# Antibody Fv design against a bacterial Fis family transcriptional regulator

Target sequence: MEQNISVNYPESLASSLKMNSSEFSNEMKNISLVKLYEIGRISSTLASKVLKITRLDFLDLLQKYKVSYFANGLESELENDFANA

Starting Fv, numbered sequentially along each chain: VH: DVQLQESGPSLVKPSQTLSLTCSVTGDSITREYWSWIRKFPGNRLEYMGFVFSSRSGNYNPSLKSRISITRDTSKNQYYLDLNSVTTEDTATYYCANFIFDYWGQGTLVTVSA VL: DIVLTQSPATLSVTPGNSVSLSCRASQSVSIFFHWYQQKSHESPRLLIKYIKLRMSGIPSRFSGSGSGTDFTLSINSVETEDFGMYFCQQRRGQLVTFGGGTKLEIK

Here is the predicted structure of the unmutated complex.
Amino acid sequence: MEQNISVNYPESLASSLKMNSSEFSNEMKNISLVKLYEIGRISSTLASKVLKITRLDFLDLLQKYKVSYFANGLESELENDFANA
Amino acid sequence: DVQLQESGPSLVKPSQTLSLTCSVTGDSITREYWSWIRKFPGNRLEYMGFVFSSRSGNYNPSLKSRISITRDTSKNQYYLDLNSVTTEDTATYYCANFIFDYWGQGTLVTVSA
Amino acid sequence: DIVLTQSPATLSVTPGNSVSLSCRASQSVSIFFHWYQQKSHESPRLLIKYIKLRMSGIPSRFSGSGSGTDFTLSINSVETEDFGMYFCQQRRGQLVTFGGGTKLEIK
């Protein structure tokens, strides 16, 4: 069983963004993993695994946060994903 | 501003290959991934696939045996080739970026003898 | 495959009234769920991304809601420019599907 890390935010912050607690938590998780990917600290493989989404869905998230597709060798990972399809 | 424009034949005979071009202006096609989507008579939309390198794409499994999507960065264009068409391929064909926030105007292609 | 079923197929409304358009998924869908408008002789226009995020330039009378298998596009005080087709769309990896559409027309 993998250990989890929690980070606390005031509920009033989530409310000011018109988000419930679940929406806010998911948004923070998306933003942080997308940013870590952008700065080269994690791969799209790891980000996708942690978010429990496909790599193609992670590409969609990159555009939501205006991050380039071409960071960290993404094209070669896509080629590997589709090589046996 | 990014703009997409489809071009190609409006009439294709059965068994031939349907070939379309999408011309992209306002940005380099190397900064995005690019898709084809078609709309059948009766308003059904179908995602066809996208291209992510000069020769590599990912395609709707229902089309995989007869579709190819490629790009040419020097012309800032990407292409659809759909082999062995039948009358059921009659549709309006749209180019769009990967997340579908930019669409071309669409081009009607009729497959008829 | 995830099938998106839109209802009703046609919705007749008098301008000024409010409407809700339904989209149901055959299995649970995550945040990669979006709404498009298509008017006659135009290409589709992205209205709402990620269930409820209204795109720039989209009037505030449009709103999205839902989760899991049930999603709704709401239009408060429908205006004449709103008539046309509305499509829902989801992505799960390479599986991209659109709903069959709802035609919004003047009553």
């Amino acid at each position: 069983m993998e250990q989890n890390i929690s980070v606390n935010y005031p509920e009033s912050l989530a409310s000011s963004l018109k988000m419930n607690s679940s929406e806010f938590s998911n948004e923070m998780k998306n933003i942080s993993l997308v940013k870590l990917y952008e700065i080269g600290r994690i791969s799209s493989t790891l980000a996708s695994k942690v978010l429990k989404i496909t790599r193609l869905d992670f590409l969609d998230l990159l555009q939501k946060y205006k991050v380039s597709y071409f960071a960290n060798g993404l094209e070669s990972e896509l080629e590997n994903d589709f090589a046996n399809a | 501003d990014v703009q997409l424009q489809e071009s190609g034949p409006s009439l294709v005979k059965p068994s031939q290959t349907l070939s379309l071009t999408c011309s992209v202006t306002g940005d380099s096609i190397t900064r995005e991934y690019w898709s084809w989507i078609r709309k059948f008579p009766g308003n059904r939309l179908e995602y066809m696939g996208f291209v992510f390198s000069s020769r590599s794409g990912n395609y709707n499994p229902s089309l995989k045996s007869r579709i190819s999507i490629t790009r040419d960065t020097s012309k800032n264009q990407y292409y659809l080739d759909l082999n062995s068409v039948t009358t059921e391929d009659t549709a309006t064909y749209y180019c769009a970026n990967f997340i579908f926030d930019y669409w071309g105007q669409g081009t009607l292609v009729t497959v008829s003898a | 495959d995830i099938v998106l079923t839109q209802s009703p197929a046609t919705l007749s409304v008098t301008p000024g009234n409010s409407v809700s358009l339904s989209c149901r998924a055959s299995q649970s869908v995550s945040i990669f769920f979006h709404w498009y408008q298509q008017k006659s002789h135009e290409s589709p226009r992205l209205l709402i991304k990620y269930i409820k995020l209204r795109m720039s330039g989209i009037p505030s009378r449009f709103s999205g809601s839902g989760s899991g298998t049930d999603f709704t596009l709401s239009i408060n005080s429908v205006e004449t420019e709103d008539f046309g087709m509305y499509f829902c769309q989801q992505r799960r990896g390479q599986l991209v599907t659109f709903g069959g559409g709802t035609k919004l027309e003047i009553k």

All structures and outcomes here are predictions from a structural model, plausible but untested by experiment.

## Design 1: VH Y33W and VL R91K

VH Y33, in CDR-H1, lies against target L59, Y69, F70 and L78. VL R91, in CDR-L3, grazes target L56, D57 and D60.

The pair is predicted to be deleterious, so the starting Fv remains the working design. No reliable binding pose emerges. Tryptophan may be too bulky for this hydrophobic patch, although the lysine could also contribute.

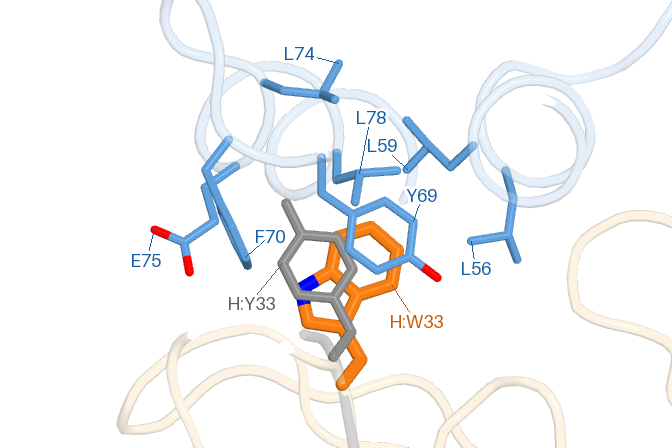
VH Y33W near target L59, Y69, F70 and L78, with the old side chain gray, the new one orange and target residues blue. These views use one predicted model apiece and draw its polar contacts as dashes; only those that persist from model to model count as bonds in the text.

## Design 2: VH R31S and VL Y50N

VH R31 only brushes target Y69 and F70. VL Y50, in CDR-L2, rests against target D60 and K64 and hydrogen-bonds to both the side chain and backbone of D60.

This variant is a far poorer predicted binder and cannot be placed reliably. The likelier cause is Y50N, since asparagine has neither the reach nor the ring of tyrosine.

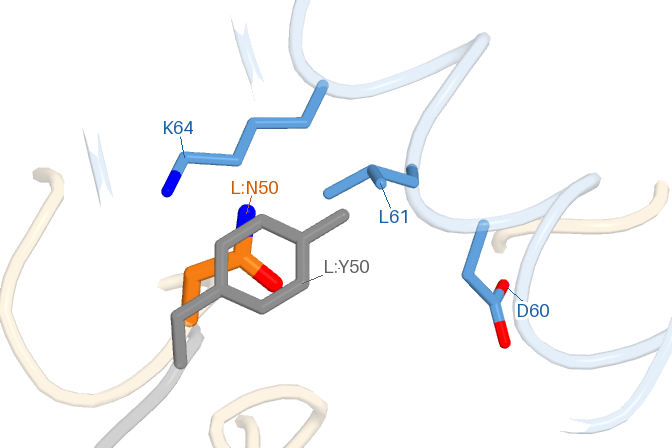
VL Y50N beside target D60, L61 and K64.

## Design 3: VH Y33A/S56A

VH Y33 covers the target's patch around L59 and F70, while VH S56, in CDR-H2, just reaches target E79.

The mutations are predicted to be neutral together and are not kept. VH A33 only skims target Y69 and F70, but VH A56 contacts target E79, which also gains a salt bridge from VH R55. VH E32 and F52 pick up target Y69 and F70, respectively. These gains may offset the missing ring and some lost VL contacts.

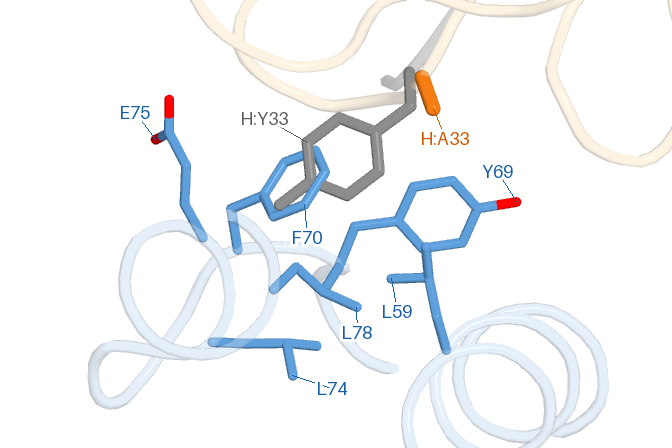
VH Y33A among target L59, Y69, F70 and L78.

## Design 4: VH Y33L/N58S

Leucine replaces VH Y33 on the same hydrophobic patch, and serine replaces VH N58, a CDR-H2 residue lying against target F82.

The variant is predicted to bind more tightly and becomes the working design. VH L33 retains target L59 and F70, while VH S58 grazes target F82. VH E32, F52 and S53 gain contacts with target Y69, F70 and E79, respectively, though some VL contacts disappear. Leucine may preserve more hydrophobic contact than alanine while letting its neighbors approach, but neither mutation is tested alone.

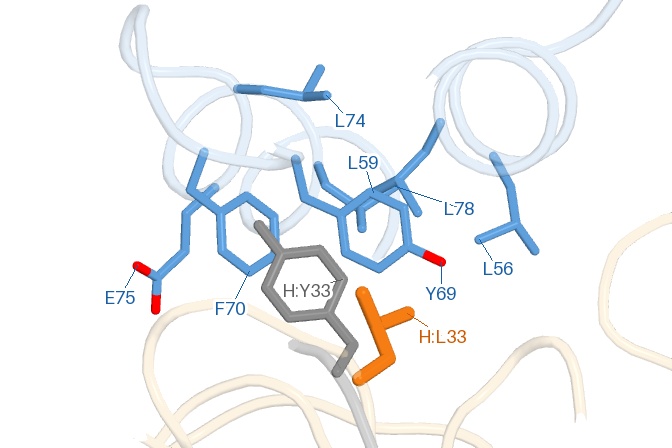
VH Y33L facing target L59, Y69, F70 and L78.

## Design 5: VH L33Y/F98N

VH L33 touches target L59 and F70. VH F98, in CDR-H3, sits against L56, L59 and D60 on a target helix.

The mutations are predicted to destabilize the complex greatly, leaving no dependable pose. Tyrosine at VH 33 supports a defined interface in the starting Fv, so suspicion falls on F98N, which offers a small polar amide to two target leucines.

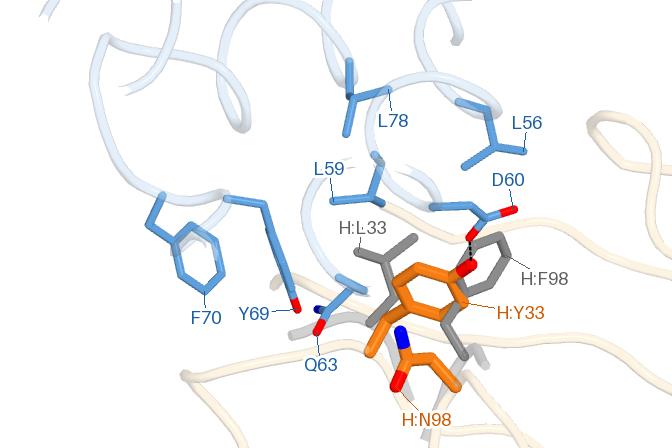
VH L33Y/F98N with target L56, L59, D60, Y69 and F70.

## Design 6: VH F50L and VL F32L

VH F50, in CDR-H2, contacts target L56 and F82. VL F32, in CDR-L1, lies across target D57 and D60.

Predicted binding is much weaker, and the pose is uncertain. Both positions stay hydrophobic, which suggests that at least one needs the size or flat face of a ring. This design alone cannot tell which.

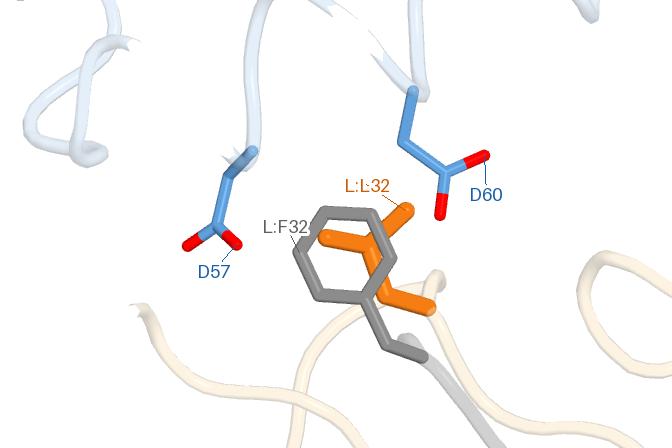
VL F32L next to target D57 and D60.

## Design 7: VH F98E and VL F32V

VH F98 covers target L56, L59 and D60, and VL F32 meets the same helix at D57 and D60.

The result is far inferior by the score, with no trustworthy structure of the complex. Glutamate would put a negative charge beside the target's leucines and acidic D60, while valine would cover less of the helix. Either could account for the loss.

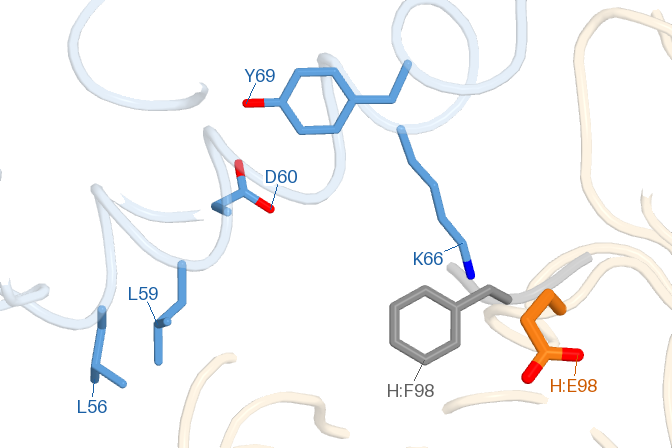
VH F98E near target L56, L59, D60 and Y69.

## Design 8: VH T30N/F50Y

VH T30, in CDR-H1, makes marginal contact with target F70. VH F50 rests against target L56 and F82.

This combination is predicted to be strongly deleterious, and its binding pose is unresolved. The added tyrosine hydroxyl may be crowded or lack a hydrogen-bond partner among nonpolar side chains, though T30N cannot be excluded.

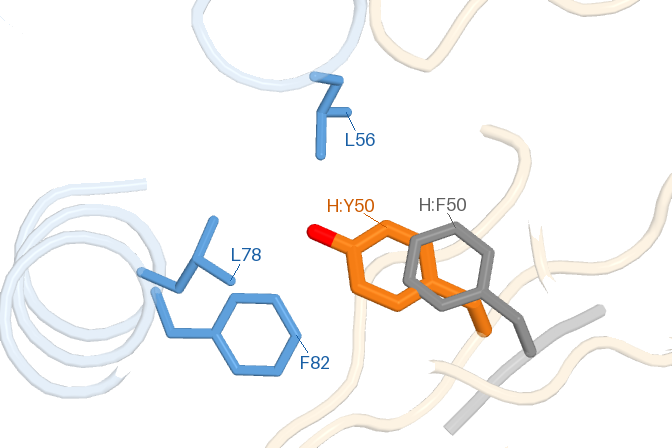
VH F50Y with target L56, L78 and F82.

## Design 9: VH S53G and VL Y50F

VH S53, in CDR-H2, touches and hydrogen-bonds to target E79. VL Y50 hydrogen-bonds to target D60 and leans on target K64.

The variant is predicted to bind far more weakly and has no well-defined pose. Each mutation removes a hydroxyl from a residue bonded to an acidic partner. A ring alone may be insufficient at VL 50, and glycine could also loosen CDR-H2.

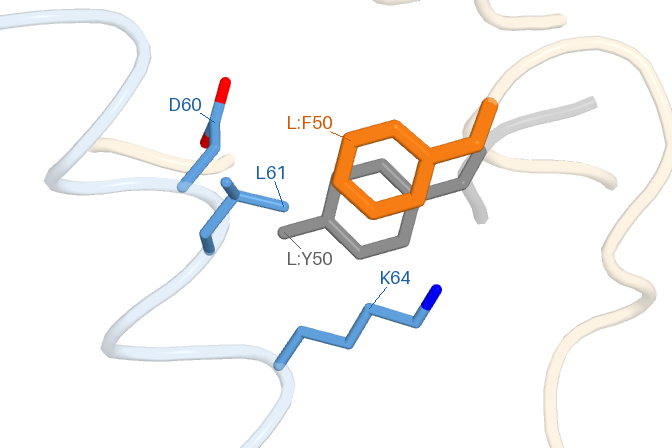
VL Y50F alongside target D60, L61 and K64.

## Design 10: VH G57T and VL R91K

VH G57 lightly touches target F82. In the working design, VL R91 forms salt bridges with target D57 and D60 and lies against the latter.

This is a poorer predicted binder. VH T57 still only grazes target F82, and VL K91 keeps just the bridge to D60. A few contacts appear elsewhere, but VH R71 loses its bridge to target E75. Arginine's broad charged group probably spans two carboxylates better than lysine's amine.

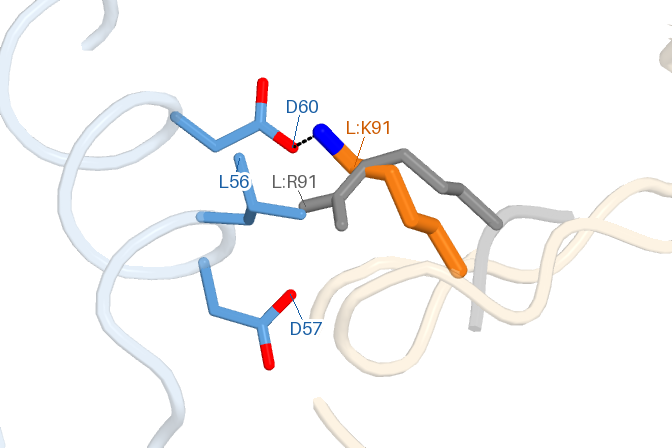
VL R91K facing target L56, D57 and D60.

## Design 11: VL I31M/F32K

Both residues are in CDR-L1, where VL I31 brushes target L61 and VL F32 covers target D57 and D60.

A large destabilization of the complex is predicted, with no reliable placement of the Fv. Although lysine complements the aspartates in charge, leucine, valine and now lysine at VL 32 all accompany steep losses. That pattern suggests a need for the ring, though each comes with a second mutation.

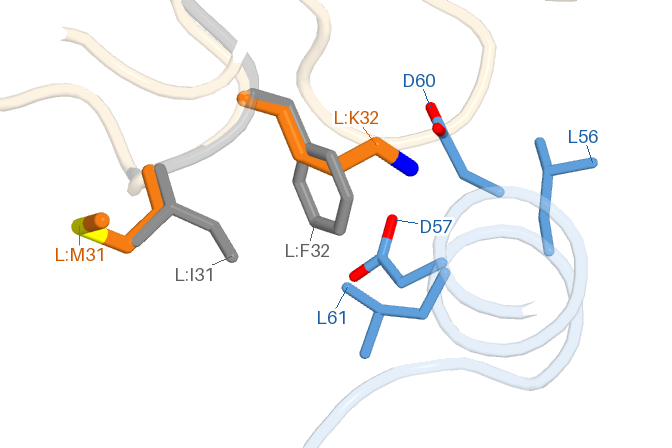
VL I31M/F32K, overlaid on the working design's pose, with target L56, D57, D60 and L61.

## Design 12: VH R55K and VL R91K

VH R55, in CDR-H2, forms a salt bridge with target E79, and VL R91 bridges target D57 and D60.

The variant is inferior by the score. VH K55 has no stable target contact, VL K91 again bridges only D60, and VH packing against target L59, F70 and E79 is reduced. Charge is conserved, so arginine's reach and geometry probably matter at one or both sites.

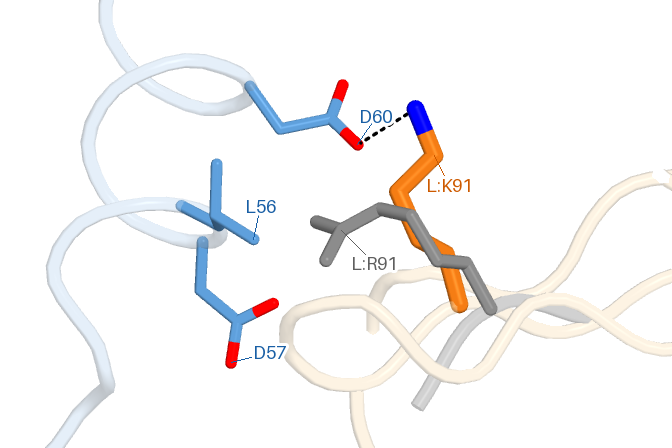
VL R91K beside target L56, D57 and D60.

## Design 13: VH E32Q/F50L

VH E32, in CDR-H1, lies against target Y69, and VH F50 contacts target L56 and F82.

Together the mutations are predicted to be beneficial, and both enter the working design. VH Q32 only skims target Y69, and VH L50 keeps target L56. VH L33 trades target L59 and F70 for L78 and a backbone hydrogen bond to Y69. VH S53 gains target E75, while VH F52 loses target F70.

The benefit may come from this repositioning. Leucine is evidently acceptable at VH 50 here, which points to VL F32L as the likelier problem in design 6.

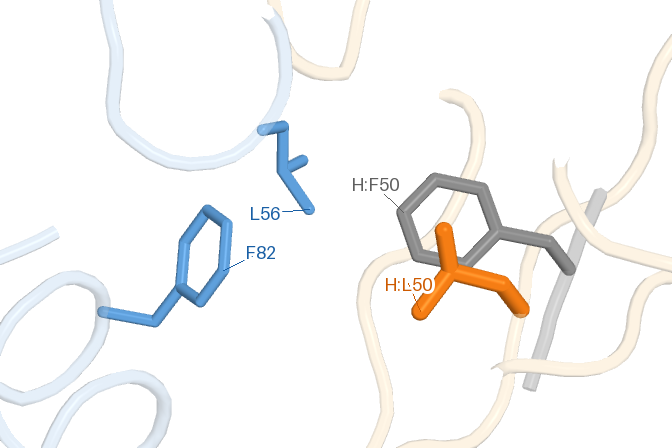
VH F50L near target L56 and F82.

## Design 14: VH I99V and VL L53E

VH I99, in CDR-H3, touches target Q63. VL L53, in CDR-L2, has no consistent contact with the target.

The pair is predicted to stabilize the complex and is carried forward. VH V99 retains its contact, and VL E53 forms a salt bridge with target K64. VH F98 gains target Q63 and VL I31 gains target K64, while VH L33 loses target L78 and VL K49 loses its bridge to target D60. The new charge pair is a plausible source of the gain, although valine may contribute.

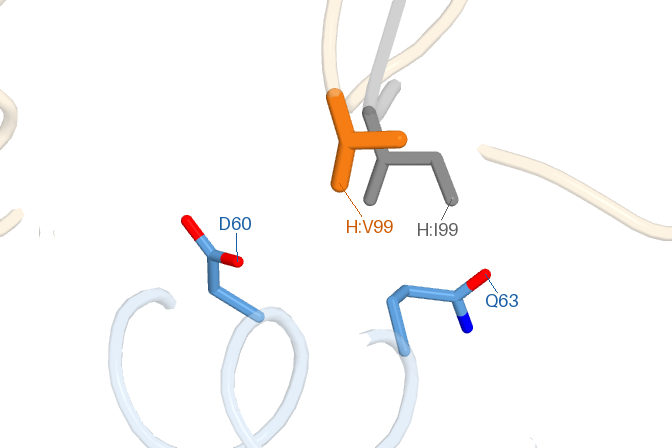
VH I99V next to target D60 and Q63.

## Design 15: VL Y50P/R92S

VL Y50 now hydrogen-bonds to the target's D60 side chain and to the backbone at D60 and K64, and it rests against K64. VL R92, in CDR-L3, grazes target D57.

Much weaker binding is predicted, with no dependable pose, so the working design stands. Proline cannot reproduce the tyrosine's hydrogen bonds and may distort CDR-L2, making it the likelier cause.

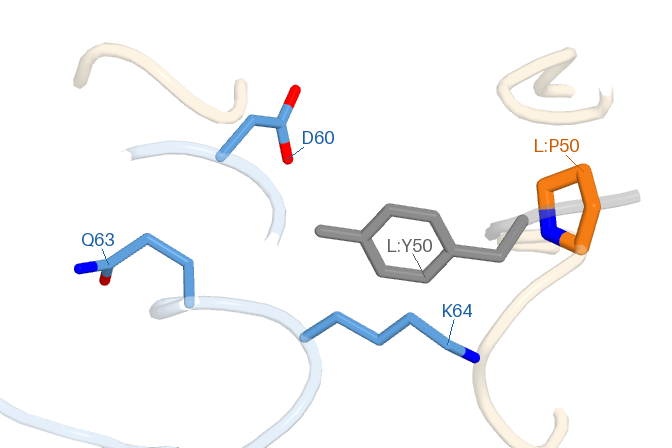
VL Y50P, overlaid on the working design's pose, with target D60, Q63 and K64.

## The resulting Fv and the target's preferences

Design 14 is the best overall and a far better predicted binder than the starting Fv, with a confidently modelled interface. It carries VH E32Q/Y33L/F50L/N58S/I99V and VL L53E.

Final sequence: VH: DVQLQESGPSLVKPSQTLSLTCSVTGDSITRQLWSWIRKFPGNRLEYMGLVFSSRSGSYNPSLKSRISITRDTSKNQYYLDLNSVTTEDTATYYCANFVFDYWGQGTLVTVSA VL: DIVLTQSPATLSVTPGNSVSLSCRASQSVSIFFHWYQQKSHESPRLLIKYIKERMSGIPSRFSGSGSGTDFTLSINSVETEDFGMYFCQQRRGQLVTFGGGTKLEIK

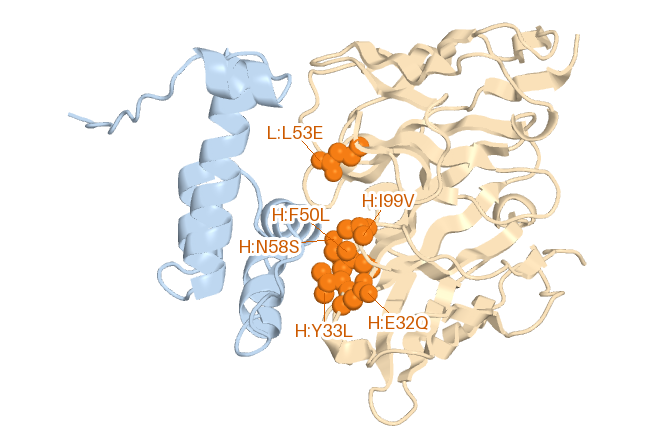
The whole final complex, with the target pale blue, the binder pale orange and side chains that differ from the start as orange spheres.

The predictions favor a binder built around the target helix from L56 to K64, although paired mutations leave individual roles inferred. VH F98 supplies a hydrophobic ring for target L56 and L59, VL F32 a flat face over target D57, D60 and L61, and VL Y50 a ring and hydrogen bonds at target D60 and K64. Complementary charges complete the site, with arginine at VL 91 for target D60 and glutamate at VL 53 for target K64.

On the target's E75 to F82 surface, the favored interface uses aromatic VH F52 against L78 and F82, serines at VH 53, 56 and 58, and a salt bridge from VH R71 to target E75. Leucine suits VH 33 and 50.

The predictions argue against tryptophan at VH 33, tyrosine at VH 50, small polar or acidic residues at VH 98, lysine at VL 91, and replacing VL F32 or Y50.